Student: What is the target, and where does the binder sit?

Tutor: It is an archaeal VapC ribonuclease. The binder, a nanobody, covers a mostly helical patch where hydrophobic side chains lie among charged ones.

Student: Here is the target sequence: MRVIDASVLVKYFAKESGWREVPRLIKEGVASVELIVKEVANALWKKVRAGEMEAEVALKLLEAIPRIVRIEPQAPLIPRAFEIALHHAITVYDAIYIALAESRRCELVTCDEGQARAAERVGVAILLL

And here is the starting nanobody: QVQLQESGGGLVQAGGSLRLSCAASGRTDEILMEAWFRQTPGKEREFVAAILLELGYELYADSVKGRLTISRGNAKNTVSLQMNVLKPDDTAVYYCAAQVGGRNSGFDYWGQGTQVTVSS

Structure prediction before any mutation:
Amino acid sequence: MRVIDASVLVKYFAKESGWREVPRLIKEGVASVELIVKEVANALWKKVRAGEMEAEVALKLLEAIPRIVRIEPQAPLIPRAFEIALHHAITVYDAIYIALAESRRCELVTCDEGQARAAERVGVAILLL
Amino acid sequence: QVQLQESGGGLVQAGGSLRLSCAASGRTDEILMEAWFRQTPGKEREFVAAILLELGYELYADSVKGRLTISRGNAKNTVSLQMNVLKPDDTAVYYCAAQVGGRNSGFDYWGQGTQVTVSS
């Protein structure tokens, strides 16, 4: 079981370089928080506006997220995410994924070097894609 | 460098069924998603169904959910669209399409289309 942030799903759905690693991880089991759906939605919305993705396909991919990712409630994680955000000078949006990985003693998978560095400072094992 | 060939179209009475097939050839290992679209004269092409090949996850337009089923076919590199309880409004040219990694556009490769005609 690994925790993923939005950058991982965007890599897959938007066909970014290295996207083939993502379905392998999904088959092994991945979790995230509710925020991932909103973040992926915003990224795909930008792709649709740029003419890089069909709108209806983007919508159906968003509906698929909770079926391919285990979505955990984020409310119980907010106090710890807030502490992480304060102590490591990152946003609560970034810290919530780190808080989940910490609470489950899971590796955090991300495509974002800044997120990976933040997770390392917290003491969360990371896999940078 | 992917070629797609549809088959299985034809004439059917309302309430009937058809099974469309899409055979992919060429660099098929790079295909992320295969989809079916359809188009009637004077209207924009519309999404029907797709399958995320590696995951086997199926996506459906709301207008066809519950009546149409996309699946991997028995033959290698084949994707099928089972169409049940057909209505005259399902009359269209059906296109198979493929999304290949490393491109920024939606669907990179398209078949020539197969006609489905549903008579009352």
């Amino acid at each position: 079981m690994r925790v993923i942030d939005a950058s991982v799903l965007v890599k897959y759905f938007a066909k970014e370089s290295g996207w083939r690693e993502v379905p392998r991880l999904i088959k092994e089991g991945v979790a995230s928080v509710e925020l991932i759906v909103k973040e992926v939605a915003n990224a795909l919305w930008k792709k649709v506006r740029a003419g890089e993705m069909e709108a209806e396909v983007a919508l159906k991919l968003l509906e698929a997220i909770p079926r391919i990712v285990r979505i955990e409630p984020q409310a119980p994680l907010i106090p710890r995410a807030f502490e992480i955000a304060l102590h490591h000078a990152i946003t609560v949006y970034d810290a919530i994924y780190i808080a989940l990985a910490e609470s489950r003693r899971c590796e955090l998978v991300t495509c974002d070097e800044g997120q990976a560095r933040a997770a390392e400072r917290v003491g969360v094992a990371i896999l940078l894609l | 460098q992917v070629q797609l060939q549809e088959s299985g179209g034809g004439l059917v009475q309302a309430g009937g069924s058809l099974r469309l097939s899409c055979a992919a050839s060429g660099r098929t290992d790079e295909i992320l998603m295969e989809a079916w679209f359809r188009q009637t004269p004077g209207k924009e092409r519309e999404f029907v169904a797709a399958i995320l090949l590696e995951l086997g996850y199926e996506l459906y337009a709301d207008s066809v959910k519950g009546r149409l089923t996309i699946s991997r076919g028995n033959a290698k590199n084949t994707v099928s669209l089972q169409m049940n309880v057909l209505k005259p409004d399902d009359t269209a040219v059906y296109y198979c399409a493929a999304q290949v990694g490393g491109r920024n556009s939606g669907f990179d490769y398209w078949g020539q289309g197969t006609q489905v005609t549903v008579s009352s």

How should I read the results?

Tutor: All structures and binding effects here are computed, not measured. Numbering is sequential along each chain, without an antibody scheme. Each variant edits the baseline, the best design so far, and is compared with it.

Student: If the E58P variant were built, would it beat the baseline?

Tutor: Most likely, and by a large predicted margin, so it becomes the baseline. Neither glutamate nor proline at this CDR2 position keeps steady contact with the target. Proline restricts the backbone and may steady the neighbouring binder residues Y57 and L59, which do make contact.

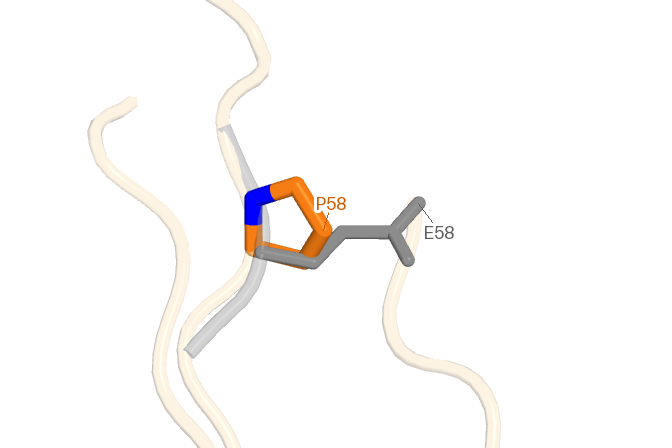
E58P, with no target residue near enough to draw; close-ups show the old side chain in gray, the new in orange and target residues in blue. Here and below, any dashes link polar atoms that lie close in one sampled model; only those that persist from model to model count as bonds in the text.

Student: How would you characterise the impact of I31R on the bound state?

Tutor: It is predicted to be stabilised, and I31R is kept. Both side chains at this CDR1 position only graze target W19. Elsewhere, binder F107 gains contact with target E54, but the cause of the improvement is unclear.

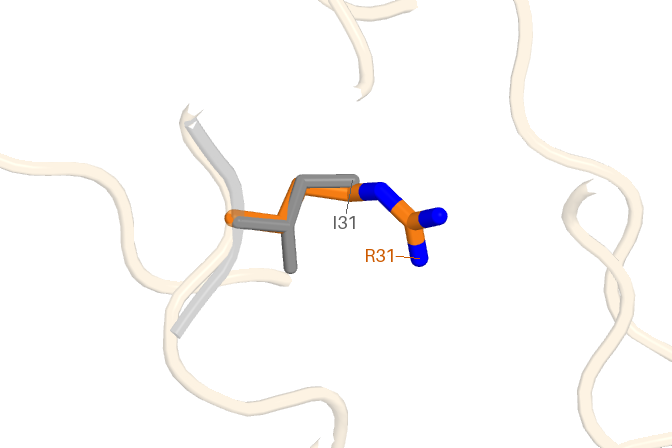
I31R, with no target residue close enough to show.

Student: Is binding better after E30N/N104K, or not?

Tutor: Better, the predictions say, and both edits carry forward. Binder position 30 in CDR1 still brushes target W19 and R20, and position 104 in CDR3 still brushes target E52. Binder E54 gains contact with target W19 and binder R103 a backbone hydrogen bond to target K15, while binder F107 leaves target V57. Lysine may suit the acidic E52, but neither edit can be credited alone.

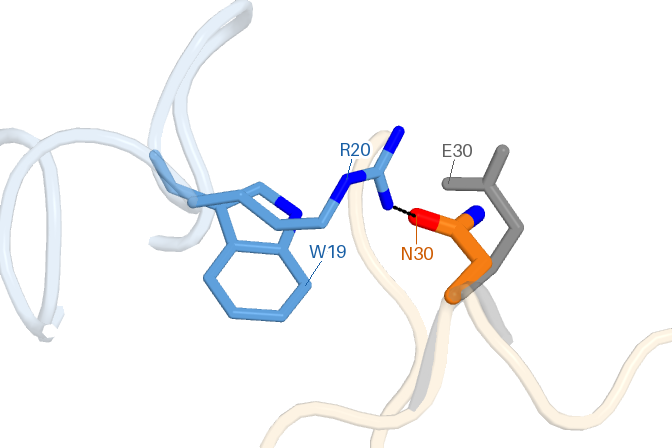
E30N beside target W19 and R20.

Student: Say we engineered Y57I into the binder. Gain, loss, or no real change?

Tutor: A large predicted loss, so the baseline stays. The CDR2 tyrosine lies against target A64, R67 and I68, whereas isoleucine misses A64. Other contacts rearrange, with binder L59 losing target L61. Hydrophobicity alone seems unable to replace the ring's reach.

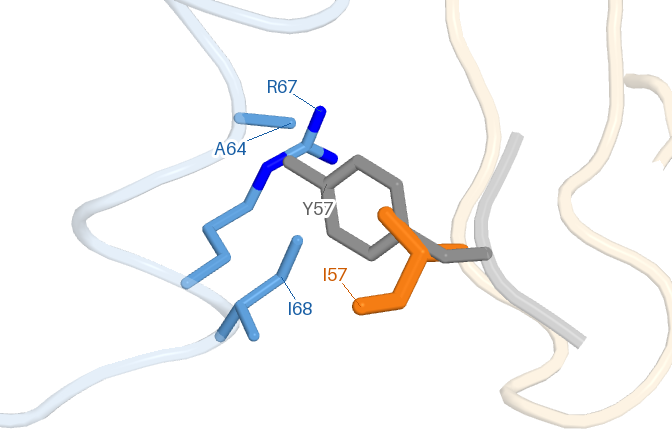
Y57I with target A64, R67 and I68.

Student: True or false: the L53W variant binds less tightly than the baseline.

Tutor: True, as modelled, so it is dropped. Neither residue at this CDR2 position steadily touches the target, but the adjacent binder E54 loses target W19. The bulkier ring may disturb the loop.

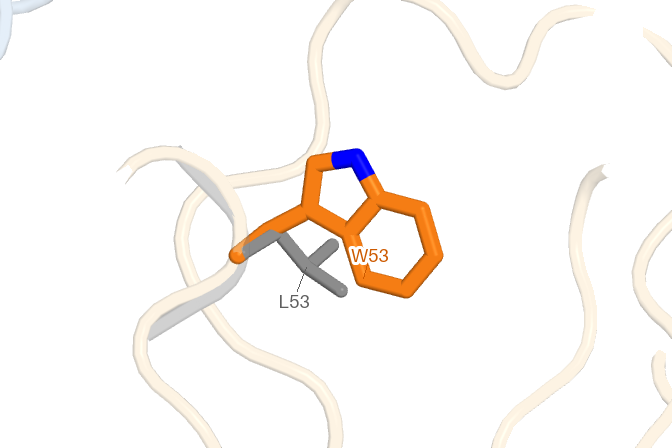
L53W, with no target residue within drawing range.

Student: Would a D108R variant outdo the baseline?

Tutor: Probably not; it is predicted to fall short, and aspartate stays. Binder D108 in CDR3 forms a salt bridge with target K15, while arginine finds no lasting contact. Replacing an opposite charge with a like charge plausibly explains the loss.

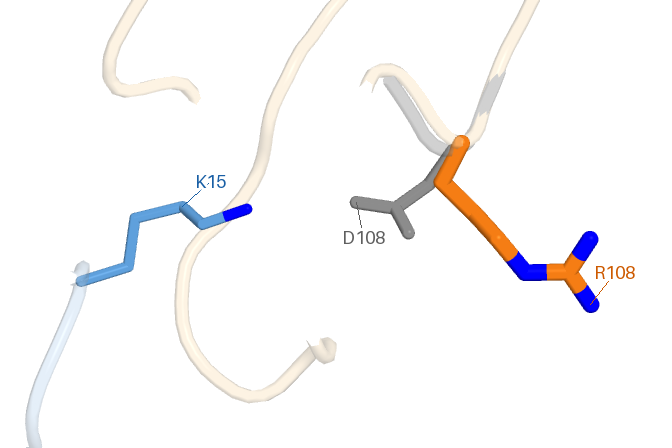
D108R next to target K15.

Student: What does K104L do to the bound state?

Tutor: It is predicted to destabilise it, so lysine stays. Leucine gives up the light contact with target E52, and binder R103 loses its backbone hydrogen bond to target K15, although binder F107 regains target V57. This suggests a positive charge suits the spot better than a hydrocarbon.

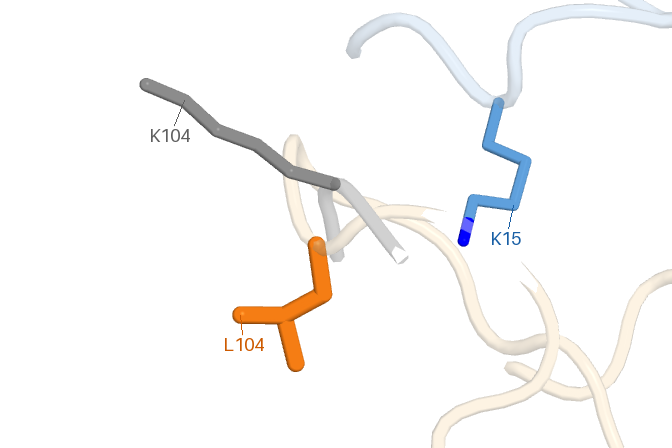
K104L with target K15.

Student: Does binding improve after L55G/L59F?

Tutor: No, it is predicted to be far worse, and both are discarded. In the baseline's CDR2, L55 nestles among target Y12, P23, I26, K27 and I68, and L59 rests against target K60 and L61. The variant has no reliable bound arrangement to inspect. Glycine could leave a cavity and phenylalanine could crowd its neighbours, but their effects cannot be separated.

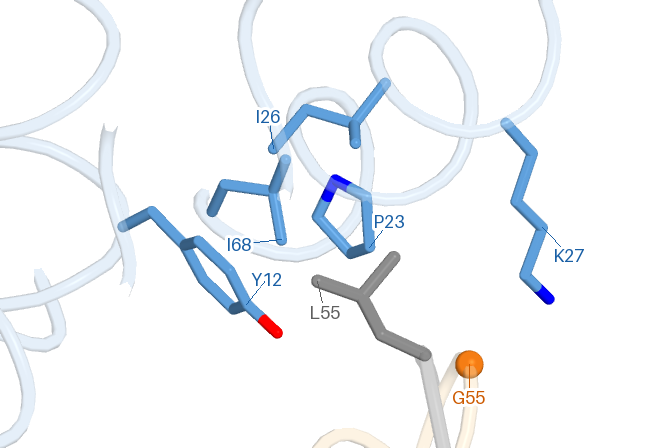
L55G, with the variant laid onto the earlier design's pose, among target Y12, P23, I26, K27 and I68.

Student: Suppose we put E54D into the binder. Gain, loss, or no real change?

Tutor: No real change is predicted, so the baseline keeps glutamate. Both acids at this CDR2 position touch target W19 and P23 and make a backbone hydrogen bond to target K27. Aspartate adds a salt bridge with target R20, yet an exposed ion pair competes with water and may bring little net benefit.

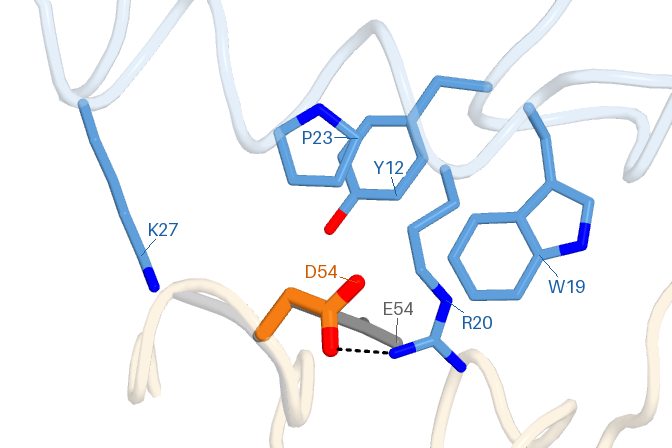
E54D with target Y12, W19, R20, P23 and K27.

Student: True or false: G102Y loosens binding relative to the baseline.

Tutor: True, by prediction, and glycine stays. Binder G102 in CDR3 hydrogen-bonds with target K15, backbone to backbone, whereas tyrosine only skims it. Binder R103 and S105 also lose their bonds to K15, though binder N30 and Q99 gain some. Glycine probably permits a loop shape that tyrosine cannot easily adopt.

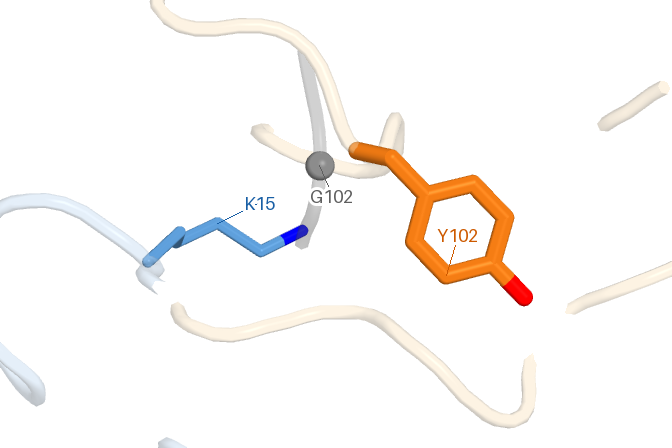
G102Y beside target K15.

Student: If we built Y57H/F107Y, would it beat the baseline?

Tutor: Probably not; it is predicted to fall far short and is set aside. Histidine keeps target R67 and I68 but misses A64. In CDR3, tyrosine loses the contact that phenylalanine makes with target E54, and binder G106 loses its backbone hydrogen bond to target K15. Either edit, or both, could be responsible.

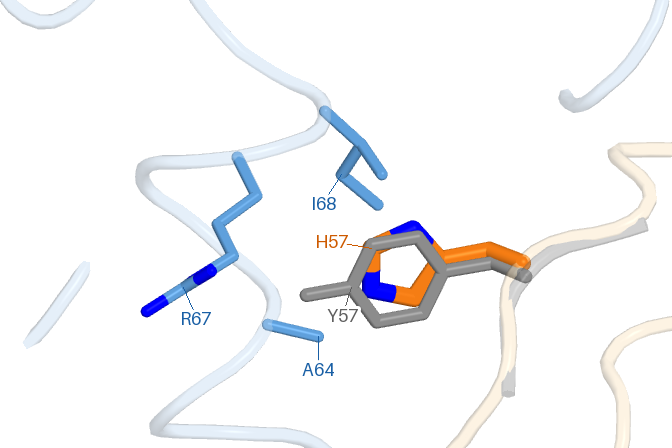
Y57H with target A64, R67 and I68.

Student: How would you describe the effect of Y57M/S105W on the bound state?

Tutor: It is strongly destabilised in the prediction, so neither edit is kept. Methionine also reaches target R67 and I68 without A64. In CDR3, tryptophan trades serine's backbone hydrogen bond to target K15 for glancing contact with K15 and E52. Binder P58 and V100 gain backbone bonds, apparently without compensating, and the blame cannot be divided between the edits.

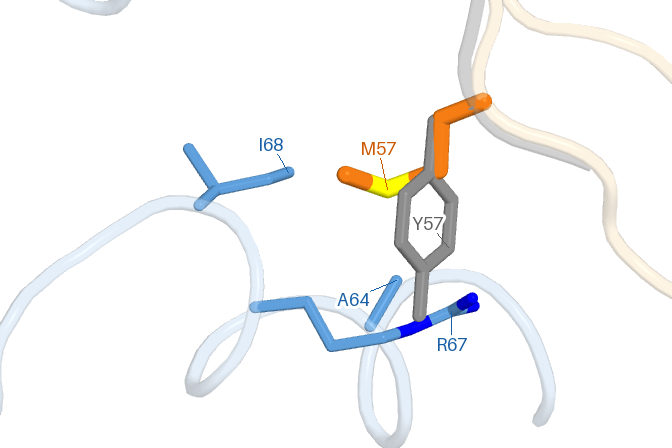
Y57M with target A64, R67 and I68.

Student: Is binding better after Y57T, or not?

Tutor: It is predicted to be worse, so tyrosine stays. Threonine touches target R67 and I68 but not A64, and the nanobody shifts, with binder L32 losing target K15 and W19. Every replacement at binder position 57 misses A64, which suggests tyrosine's value lies in spanning that stretch of helix.

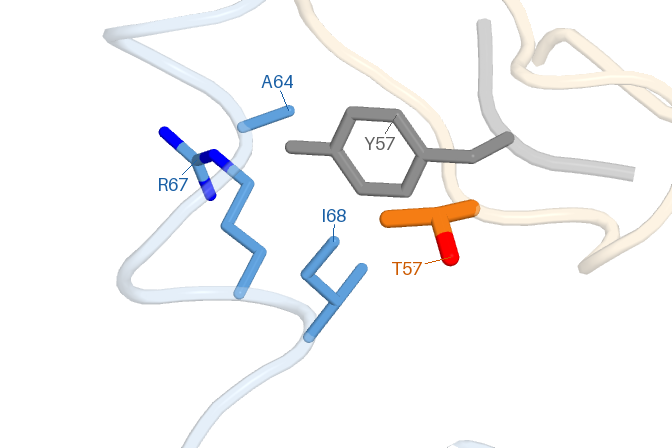
Y57T with target A64, R67 and I68.

Student: Say we introduced L32V. Gain, loss, or no real change?

Tutor: A predicted gain, and this variant becomes the baseline. Valine keeps this CDR1 position's contacts with target Y12, K15 and W19, and binder L52 now reaches target Y12 too. The smaller hydrophobic side chain may let the surfaces settle closer.

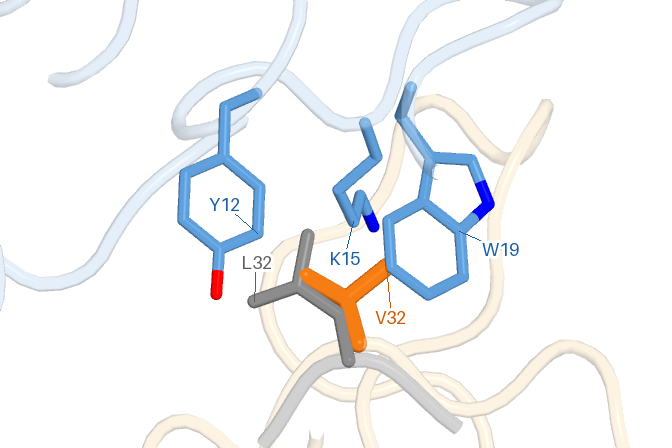
L32V among target Y12, K15 and W19.

Student: True or false: the S105F variant binds less tightly than the baseline.

Tutor: False; predicted binding is roughly equal, and serine stays. Phenylalanine preserves the backbone hydrogen bond to target K15 and adds contact with target E52, but binder D108 loses its salt bridge with K15. These changes may cancel.

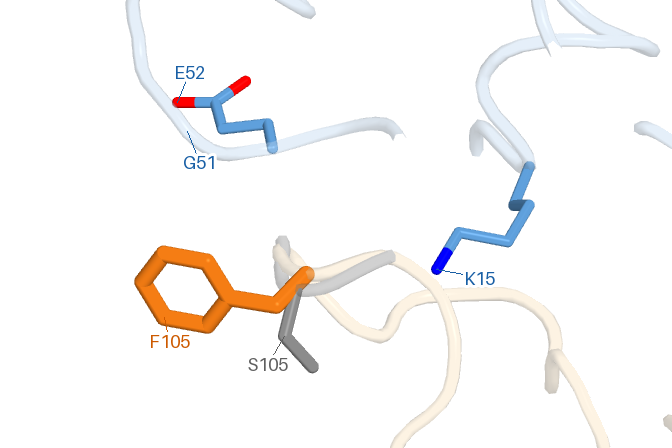
S105F with target K15, G51 and E52.

Student: Which design comes out best overall?

Tutor: The one carrying E30N/I31R/L32V/E58P/N104K. It is predicted to bind far better than the start, with a confidently modelled interface.

Its sequence is: QVQLQESGGGLVQAGGSLRLSCAASGRTDNRVMEAWFRQTPGKEREFVAAILLELGYPLYADSVKGRLTISRGNAKNTVSLQMNVLKPDDTAVYYCAAQVGGRKSGFDYWGQGTQVTVSS

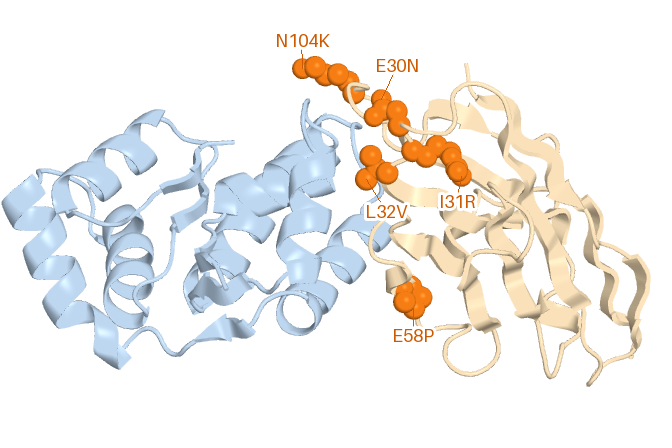
The whole final complex, with the target pale blue, the binder pale orange and side chains that differ from the start as orange spheres.

Student: So what does this target want from a binder?

Tutor: The predictions favor a hydrophobic CDR2 face: binder L55 in the hollow around target Y12, I26 and I68, binder L52 and L59 against target L61, and above all tyrosine at binder position 57, spanning target A64, R67 and I68. They favor proline at binder position 58 and a compact valine at 32, beside target Y12 and W19.

Target K15 is the polar anchor, served by binder D108 and the CDR3 backbone, with glycine preferred at 102. Lysine at binder position 104 suits target E52, and either acid serves at binder position 54, near target R20.

The predictions argue against replacing binder Y57, putting a positive charge at 108 or leucine at 104, adding large rings at 53 or 102, and changing L55 and L59 together to glycine and phenylalanine.